The target was a bacterial Ig-like domain-containing protein from Salinicoccus.

Target sequence: MMLISGCGGQKDTVILSEPVPYQSLPAHAEGIFMALEEDIFYGTPEKMHVTLLNDSREVYHYGAYYQLEYKKDGMWHIVPYRENIFAKYPDFKNTGKLLEPNEGIEQNYLPEDLDLKLAPGNYRLVKTFIHSSDDYTVSVAVPFTIR

Starting antibody Fv, numbered sequentially along each chain: VH: DVQLQESGPSLVKPSQTLSLTCSVTGDSNGNRALSWIRKFPGNRLEYMGFVDREGKPYYNPSLKSRISITRDTSKNQYYLDLNSVTTEDTATYYCANRYLSYWGQGTLVTVSA VL: DIVLTQSPATLSVTPGNSVSLSCRASQSVGKILHWYQQKSHESPRLLIKYRSNLNSGIPSRFSGSGSGTDFTLSINSVETEDFGMYFCQQSKTDNWTFGGGTKLEIK

Structure prediction before any mutation:
Amino acid sequence: MMLISGCGGQKDTVILSEPVPYQSLPAHAEGIFMALEEDIFYGTPEKMHVTLLNDSREVYHYGAYYQLEYKKDGMWHIVPYRENIFAKYPDFKNTGKLLEPNEGIEQNYLPEDLDLKLAPGNYRLVKTFIHSSDDYTVSVAVPFTIR
Amino acid sequence: DVQLQESGPSLVKPSQTLSLTCSVTGDSNGNRALSWIRKFPGNRLEYMGFVDREGKPYYNPSLKSRISITRDTSKNQYYLDLNSVTTEDTATYYCANRYLSYWGQGTLVTVSA
Amino acid sequence: DIVLTQSPATLSVTPGNSVSLSCRASQSVGKILHWYQQKSHESPRLLIKYRSNLNSGIPSRFSGSGSGTDFTLSINSVETEDFGMYFCQQSKTDNWTFGGGTKLEIK
Repeated sequence: MMLISGCGGQKDTVILSEPVPYQSLPAHAEGIFMALEEDIFYGTPEKMHVTLLNDSREVYHYGAYYQLEYKKDGMWHIVPYRENIFAKYPDFKNTGKLLEPNEGIEQNYLPEDLDLKLAPGNYRLVKTFIHSSDDYTVSVAVPFTIR
Repeated sequence: DVQLQESGPSLVKPSQTLSLTCSVTGDSNGNRALSWIRKFPGNRLEYMGFVDREGKPYYNPSLKSRISITRDTSKNQYYLDLNSVTTEDTATYYCANRYLSYWGQGTLVTVSA
Repeated sequence: DIVLTQSPATLSVTPGNSVSLSCRASQSVGKILHWYQQKSHESPRLLIKYRSNLNSGIPSRFSGSGSGTDFTLSINSVETEDFGMYFCQQSKTDNWTFGGGTKLEIK
């Protein structure tokens, strides 16, 4: 894993050097929809309020895990979590809950609890769902800005 | 395909309790959150409340003293009780999922002496 | 409670023309505003969720936009099937509220 600083300014966001393989992720795919309450934050967000909806006929697994990506030179890059975060929060994973057909759930994400330091710039929030048969996954993303 | 169907009396006298049932078909899961909404003459919609997946109700404060939303998970049915009705409670009553993305057909309840 | 005020109350339009319907909230709802259509003798139908996201099966001639307290539903090239009532609804607060509606009718 190779880390590089993100954008200009005094403290840059830590990111992985390789861009993510999927540069275009919509907020809606396969009946899964994600919405973020706010588009703009000032400094590292204290709380990100998210709504997740399942408008499909399928059951998906999901959990507490979410991914943040930062835009550097026109490309999205992962904002990595430190390894100790996964030990501290063992339920921080893509499983553990079911999202049934025609249901929704709300989640609050607290980046400061994950020791994230996010510089001003363009980000997207990515959430991944696992089909109940384990045959495939669905990922959706919503952009936001830190000022 | 999940379907919602409201049922109950179409005529209720003032001061009585309005009681409606929402039956869910095409779905084996009896633990869904379910909402009740009404539409008054003149096209005004009012969100009445819902019961969550654990069976806990949440009510519109304007109705809190008169309303009860309950369910029977074994029958996949949800119930609306509205006490002490007046003619101002005349409306079409709907059940819908929690996020109002699908609705029942609606049932008109008239409150009249 | 958050009051949603829709305008105009009635909008007459010739099919093929485009229209915009307004919803103003008494306080900010962020992006948590939704639009419904209801035709005579039918149940409400979700059109737009979270300001600008088309619900599944809704034609692309419908779109939503807005900011904080001011929201717009736009219908590009109105078709005869589009006539009916349109409602906005907020779910930002625990007490969900609807707007008073706009009737879209043939001119």

Every structure and binding effect here came from computational prediction rather than measurement.

Trial 1 combined heavy-chain R32Y with light-chain K31V, K49L and N55K, and was predicted to bind worse than the starting design, which remained the incumbent. Heavy-chain Arg32 had paired with target Glu103 and hydrogen-bonded to the Pro101 backbone, whereas tyrosine only grazed Asn102. Light-chain Lys31 and Lys49 gave up salt bridges to target Asp39 and Asp55. The new Lys55 picked up Asp55, but removing several positive charges from beside this acidic surface may have outweighed that.

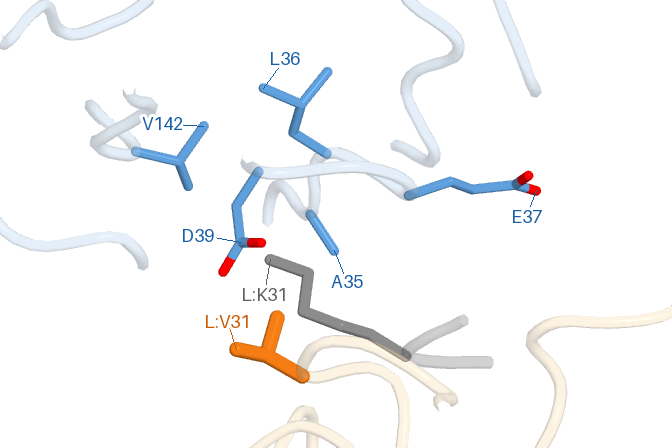
Light-chain K31V near target Leu36, Glu37 and Asp39, with the old side chain gray, the new one orange and target residues blue. Only one of the repeated predictions is pictured each time, with dashes for its possible hydrogen bonds; the text follows the consensus of the predictions, so the two can differ.

In trial 2, incorporating heavy-chain N29S and R53S with light-chain I32E and S52N was predicted to reduce affinity sharply. No reliable complex emerged, so only the old contacts offered clues. Serine could not reproduce the salt bridge from heavy-chain Arg53 in CDR-H2 to target Glu103. Light-chain Ile32 had rested against target Glu37, where a glutamate would risk repulsion.

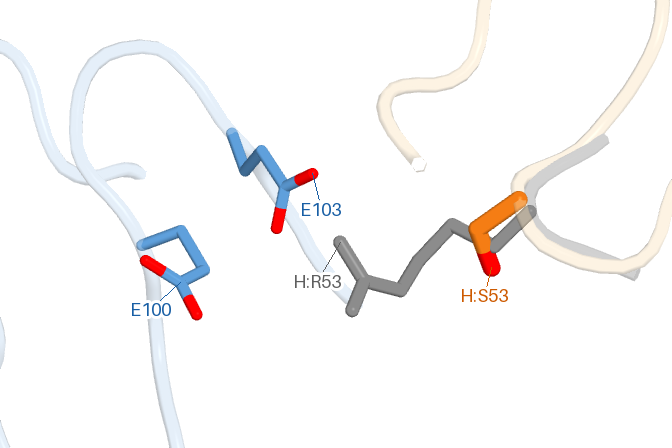
Heavy-chain R53S overlaid on the earlier pose, beside target Glu100 and Glu103.

Trial 3, light-chain Y50H alone, was likely a major setback. This CDR-L2 tyrosine had lain across the target's strands at Phe33, Ala35 and Thr51, hydrogen-bonding to the threonine. The variant could not be placed with confidence, suggesting that histidine's smaller, more polar ring was a poor match for that largely nonpolar patch.

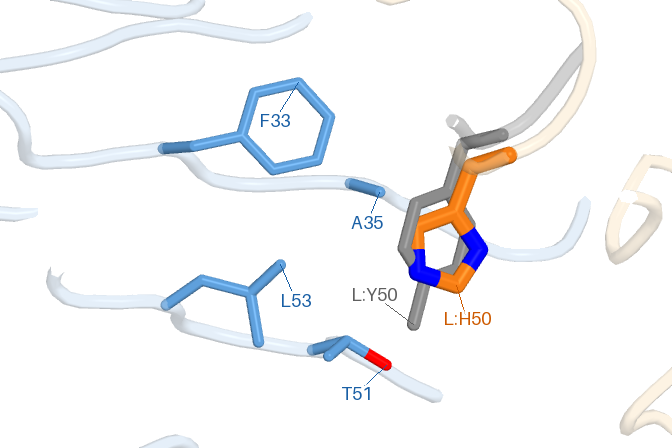
Light-chain Y50H overlaid on the earlier pose, with target Phe33, Ala35 and Thr51.

Binding-wise, the trial 4 variant, heavy-chain Y99L plus light-chain R51G, was predicted to be severely impaired. Heavy-chain Tyr99 in CDR-H3 had covered target Thr51, Leu53 and Gly104, while light-chain Arg51 had paired with target Asp39. With the ring and the charge both gone, the binding position became uncertain, and either loss could have been responsible.

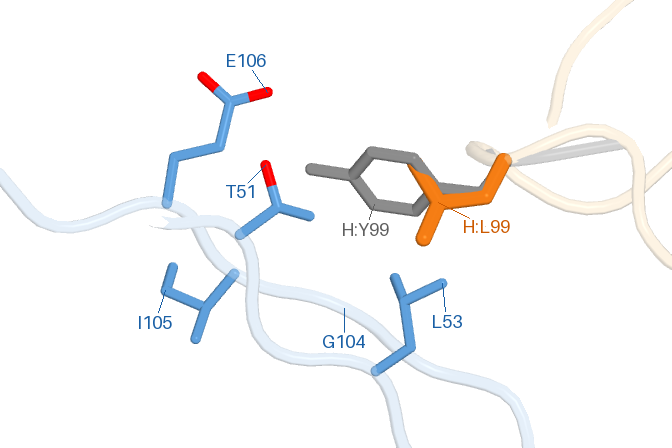
Heavy-chain Y99L overlaid on the earlier pose, facing target Thr51, Leu53 and Gly104.

The trial 5 variant, with heavy-chain N29Q and light-chain Y50W, was expected to bind far less strongly. It yielded no dependable structure. Heavy-chain Asn29 had only brushed target Glu100, so suspicion fell on light-chain position 50. Tryptophan is aromatic too, but it is bulkier than tyrosine and lacks the hydroxyl suited to bonding with target Thr51.

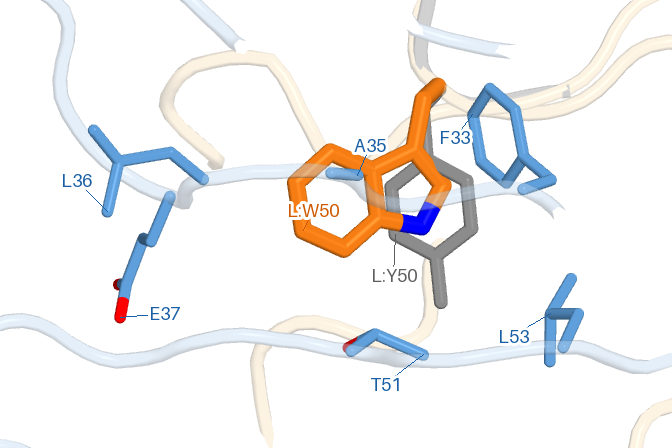
Light-chain Y50W overlaid on the earlier pose, against target Phe33, Ala35 and Thr51.

Trial 6 made heavy-chain N29D and R53S, and the predicted hold on the target was much looser. The binder again had no settled placement. One replacement added a negative charge near target Glu100 and the other removed a positive partner of target Glu103, so both plausibly worked against this acidic stretch.

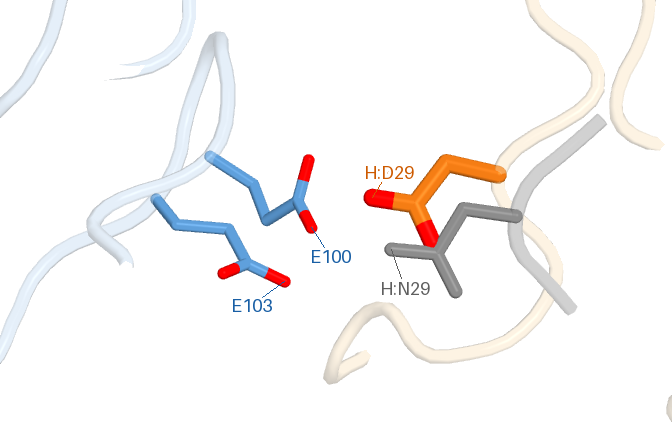
Heavy-chain N29D overlaid on the earlier pose, near target Glu100 and Glu103.

Relative to the incumbent, heavy-chain Y102L in trial 7 was predicted to bind better, and it was carried forward. Leucine sat against target Asn102 just as the CDR-H3 tyrosine had, while heavy-chain Arg32 gained a hydrogen bond to that asparagine's backbone. The smaller side chain may have let the neighboring loops settle more snugly.

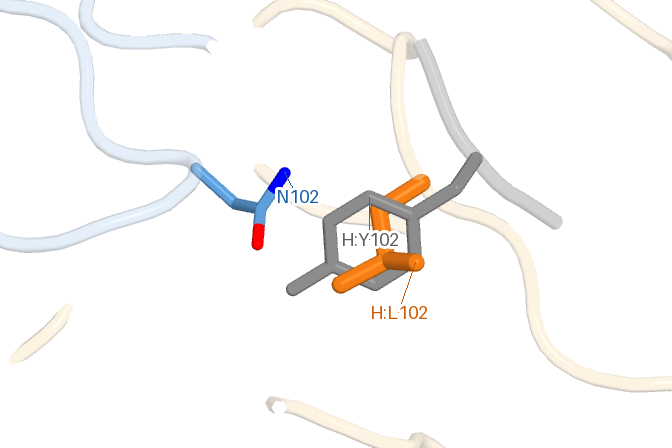
Heavy-chain Y102L beside target Asn102.

In trial 8, incorporating heavy-chain S28A was expected to reduce affinity. This CDR-H1 serine had made only glancing contact with target Glu100, and alanine kept no consistent contact at all. So small a difference did not really explain the result, and the serine stayed.

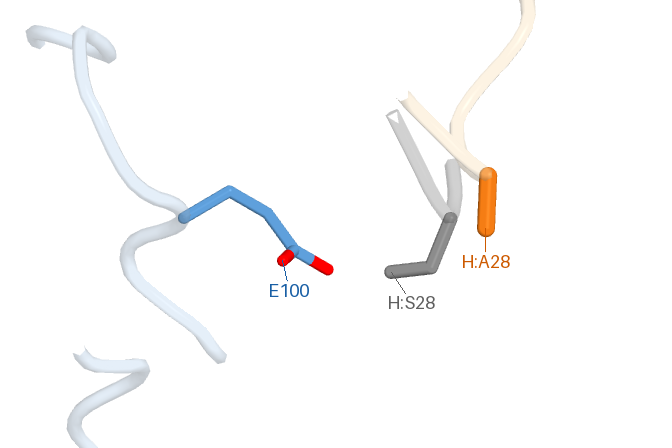
Heavy-chain S28A near target Glu100.

Trial 9, heavy-chain R53Q with Y99S, was likely a large setback. In the incumbent, heavy-chain Tyr99 also reached target Glu106 and hydrogen-bonded to it, while Arg53 held both Glu103 and the Gly104 backbone. Serine is too short to span the tyrosine's patch, and glutamine cannot form a salt bridge. Either might explain why no trustworthy complex was found.

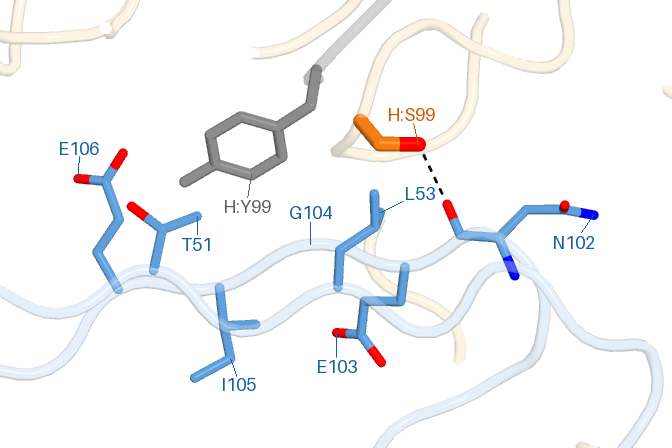
Heavy-chain Y99S with target Thr51, Leu53, Gly104 and Glu106.

For binding, the trial 10 variant, heavy-chain Y99L with light-chain K92N, was predicted to be badly impaired. Its position on the target was unresolved. Leucine lacks the flat ring and hydroxyl of heavy-chain Tyr99, and neutral asparagine could not replace the salt bridges from light-chain Lys92 in CDR-L3 to target Glu37 and Glu38.

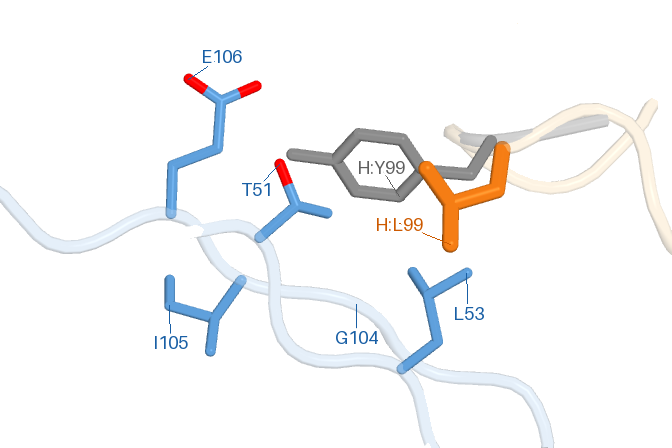
Heavy-chain Y99L overlaid on the earlier pose, with target Thr51, Leu53 and Glu106.

The trial 11 variant, carrying heavy-chain N29L and R53E with light-chain I32F and Y50F, was computed to bind much less strongly. R53E put an acid where the binder had paired with target Glu103, and Y50F removed the hydroxyl near target Thr51. The other two replacements set bulky hydrophobic groups beside target Glu100 and Glu37. Without a credible complex, their contributions could not be separated.

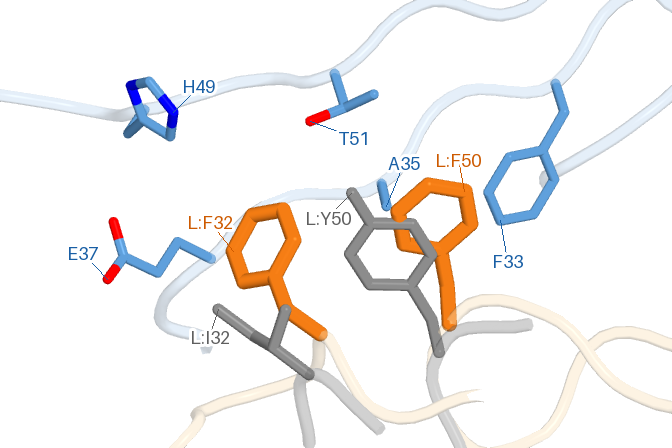
Light-chain Y50F and I32F with target Phe33, Ala35, Glu37 and Thr51.

Trial 12 introduced heavy-chain N29S and light-chain I32R, and the modelled hold on the target was tighter. Light-chain Ile32 in CDR-L1 had simply leaned on target Glu37. Arginine kept that contact and added salt bridges to both Glu37 and Glu106, a natural use of a long, positive side chain. Heavy-chain Ser29 touched target Glu100 less than asparagine had. The arginine looked the likelier contributor, although it was not tested alone, and both replacements entered the incumbent.

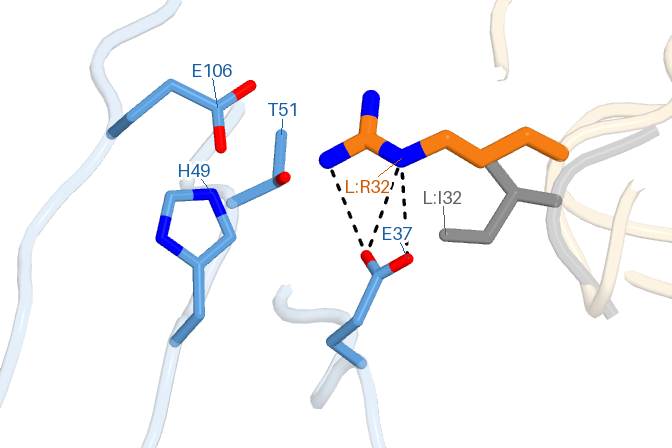
Light-chain I32R among target Glu37, His49, Thr51 and Glu106.

Compared with that incumbent, trial 13, heavy-chain A33Q with light-chain K31L, S52D and T93S, was predicted to bind better. Heavy-chain Ala33 had scarcely met the target, but Gln33 bonded to Glu103 through its own backbone and also to the backbone of target Gly104. Light-chain Leu31 traded lysine's Asp39 salt bridge and Leu36 hydrogen bond for packing against target Glu37 and Asp39, plus a backbone-to-backbone bond with Glu37.

Light-chain Asp52 and Ser93 made no lasting target contact. Elsewhere in the light chain, Arg32 gained a hydrogen bond to target Thr51 and Lys49 lost its salt bridge to Asp55. The new hydrogen bonds and packing may have more than repaid the lost charge pairs, and all four replacements were kept.

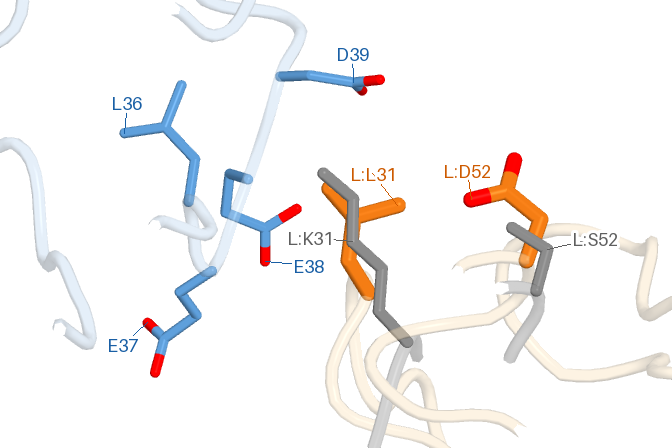
Light-chain K31L and S52D with target Leu36, Glu37, Glu38 and Asp39.

In trial 14, incorporating heavy-chain S29N and light-chain R32A was predicted to leave affinity about the same, so the incumbent stood. Alanine surrendered the arginine's salt bridges to target Glu37 and Glu106 and its hydrogen bonds to His49 and Thr51. However, heavy-chain Arg98 took over Glu106, and heavy-chain Asn29 bonded to target Glu103, though its neighbors Arg32 and Gln33 lost contacts there. These new partners may have compensated, showing that even a well-connected residue can be dispensable.

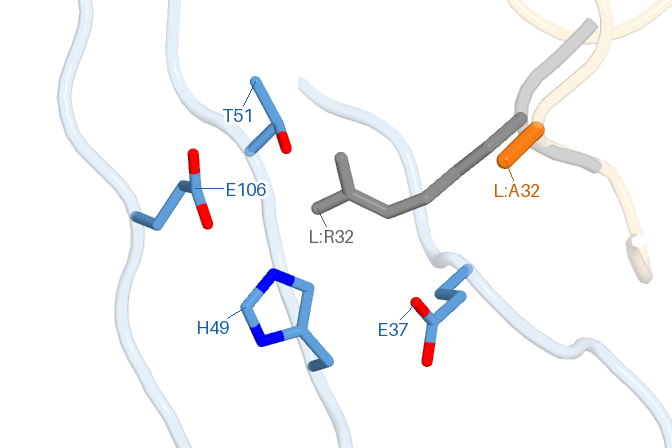
Light-chain R32A with target Glu37, His49, Thr51 and Glu106.

Trial 15, heavy-chain S29F, Q33M and R53F with light-chain L31W, was likely a severe setback. The heavy-chain replacements turned three polar side chains hydrophobic around target Glu100, Glu103 and Gly104, while tryptophan added bulk beside target Glu37 and Asp39. No convincing arrangement was found, perhaps because these acidic surfaces were left short of polar partners.

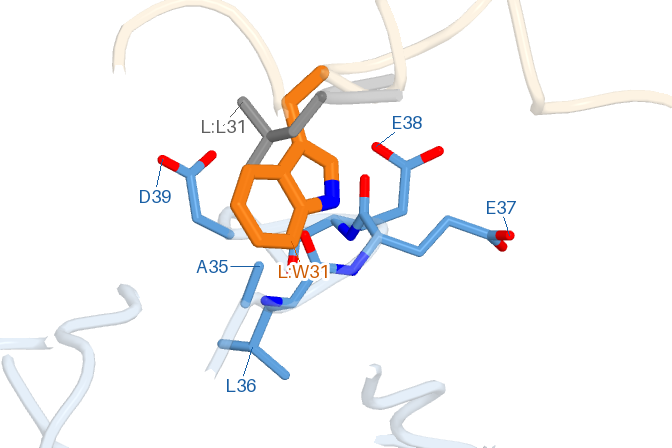
Light-chain L31W overlaid on the earlier pose, beside target Glu37, Glu38 and Asp39.

Binding-wise, the trial 16 variant, heavy-chain Y99H with light-chain L31K, Y50L and S56T, was predicted to be heavily impaired. Heavy-chain His99 bonded to the target's Gly104 backbone but no longer reached Thr51 or Glu106. Light-chain Leu50 still touched target Phe33 and Thr51, yet lost Ala35 and the Thr51 hydrogen bond. Light-chain Lys31 regained the Leu36 backbone without the Asp39 salt bridge, and Thr56 changed little. Weaker coverage of the strands by both former tyrosine positions seemed the likeliest cause.

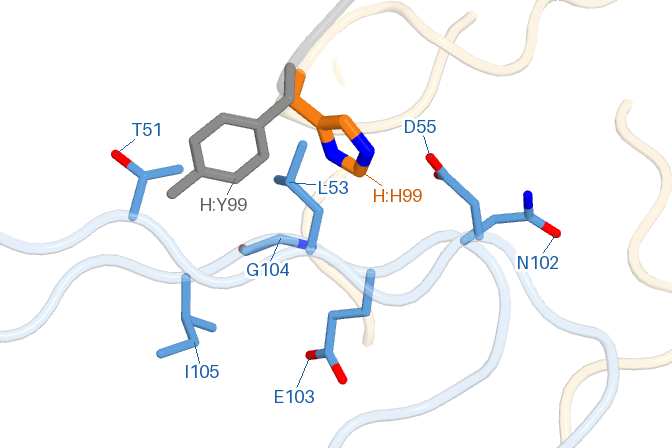
Heavy-chain Y99H with target Leu53, Glu103 and Gly104.

The best design was therefore the one from trial 13, predicted to bind far better than the start. It carried heavy-chain N29S, A33Q and Y102L and light-chain K31L, I32R, S52D and T93S.

Final sequence: VH: DVQLQESGPSLVKPSQTLSLTCSVTGDSSGNRQLSWIRKFPGNRLEYMGFVDREGKPYYNPSLKSRISITRDTSKNQYYLDLNSVTTEDTATYYCANRYLSLWGQGTLVTVSA VL: DIVLTQSPATLSVTPGNSVSLSCRASQSVGLRLHWYQQKSHESPRLLIKYRDNLNSGIPSRFSGSGSGTDFTLSINSVETEDFGMYFCQQSKSDNWTFGGGTKLEIK

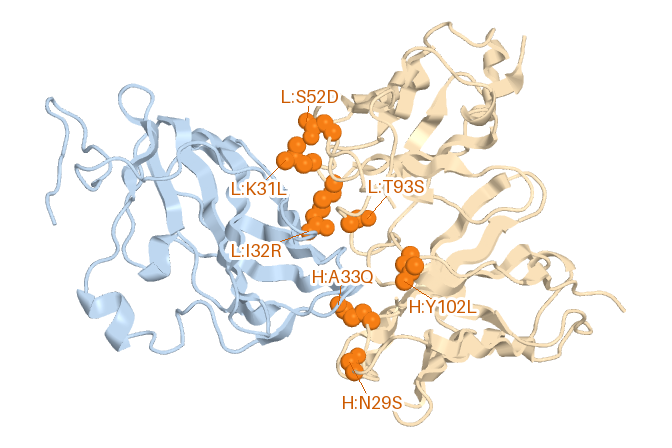
The whole final complex, with the target pale blue, the binder pale orange and side chains that differ from the start as orange spheres.

Overall, the predictions favored two tyrosines lying on the target's strands: light-chain Tyr50 over Phe33, Ala35 and Thr51, and heavy-chain Tyr99 over Thr51, Leu53, Gly104 and Glu106. Each supplied both a ring and a hydrogen bond. Every variant that replaced either fared much worse, though only light-chain Y50H was tested alone.

Around that core, the predictions favored positive or hydrogen-bonding side chains. Heavy-chain Arg32, Gln33 and Arg53 engaged the target from Pro101 to Gly104, often through its backbone, while light-chain Arg32 and Lys92 met the acids Glu37, Glu38 and Glu106. Not every charge was needed, since light-chain position 31 accepted leucine and position 32 accepted alanine alongside other replacements. At heavy-chain position 102 leucine was preferred to tyrosine, and at 28 serine to alanine. The things to avoid, by these predictions, were replacing either core tyrosine, giving up heavy-chain Arg53, and putting acids or large aromatic groups directly against the target's glutamates.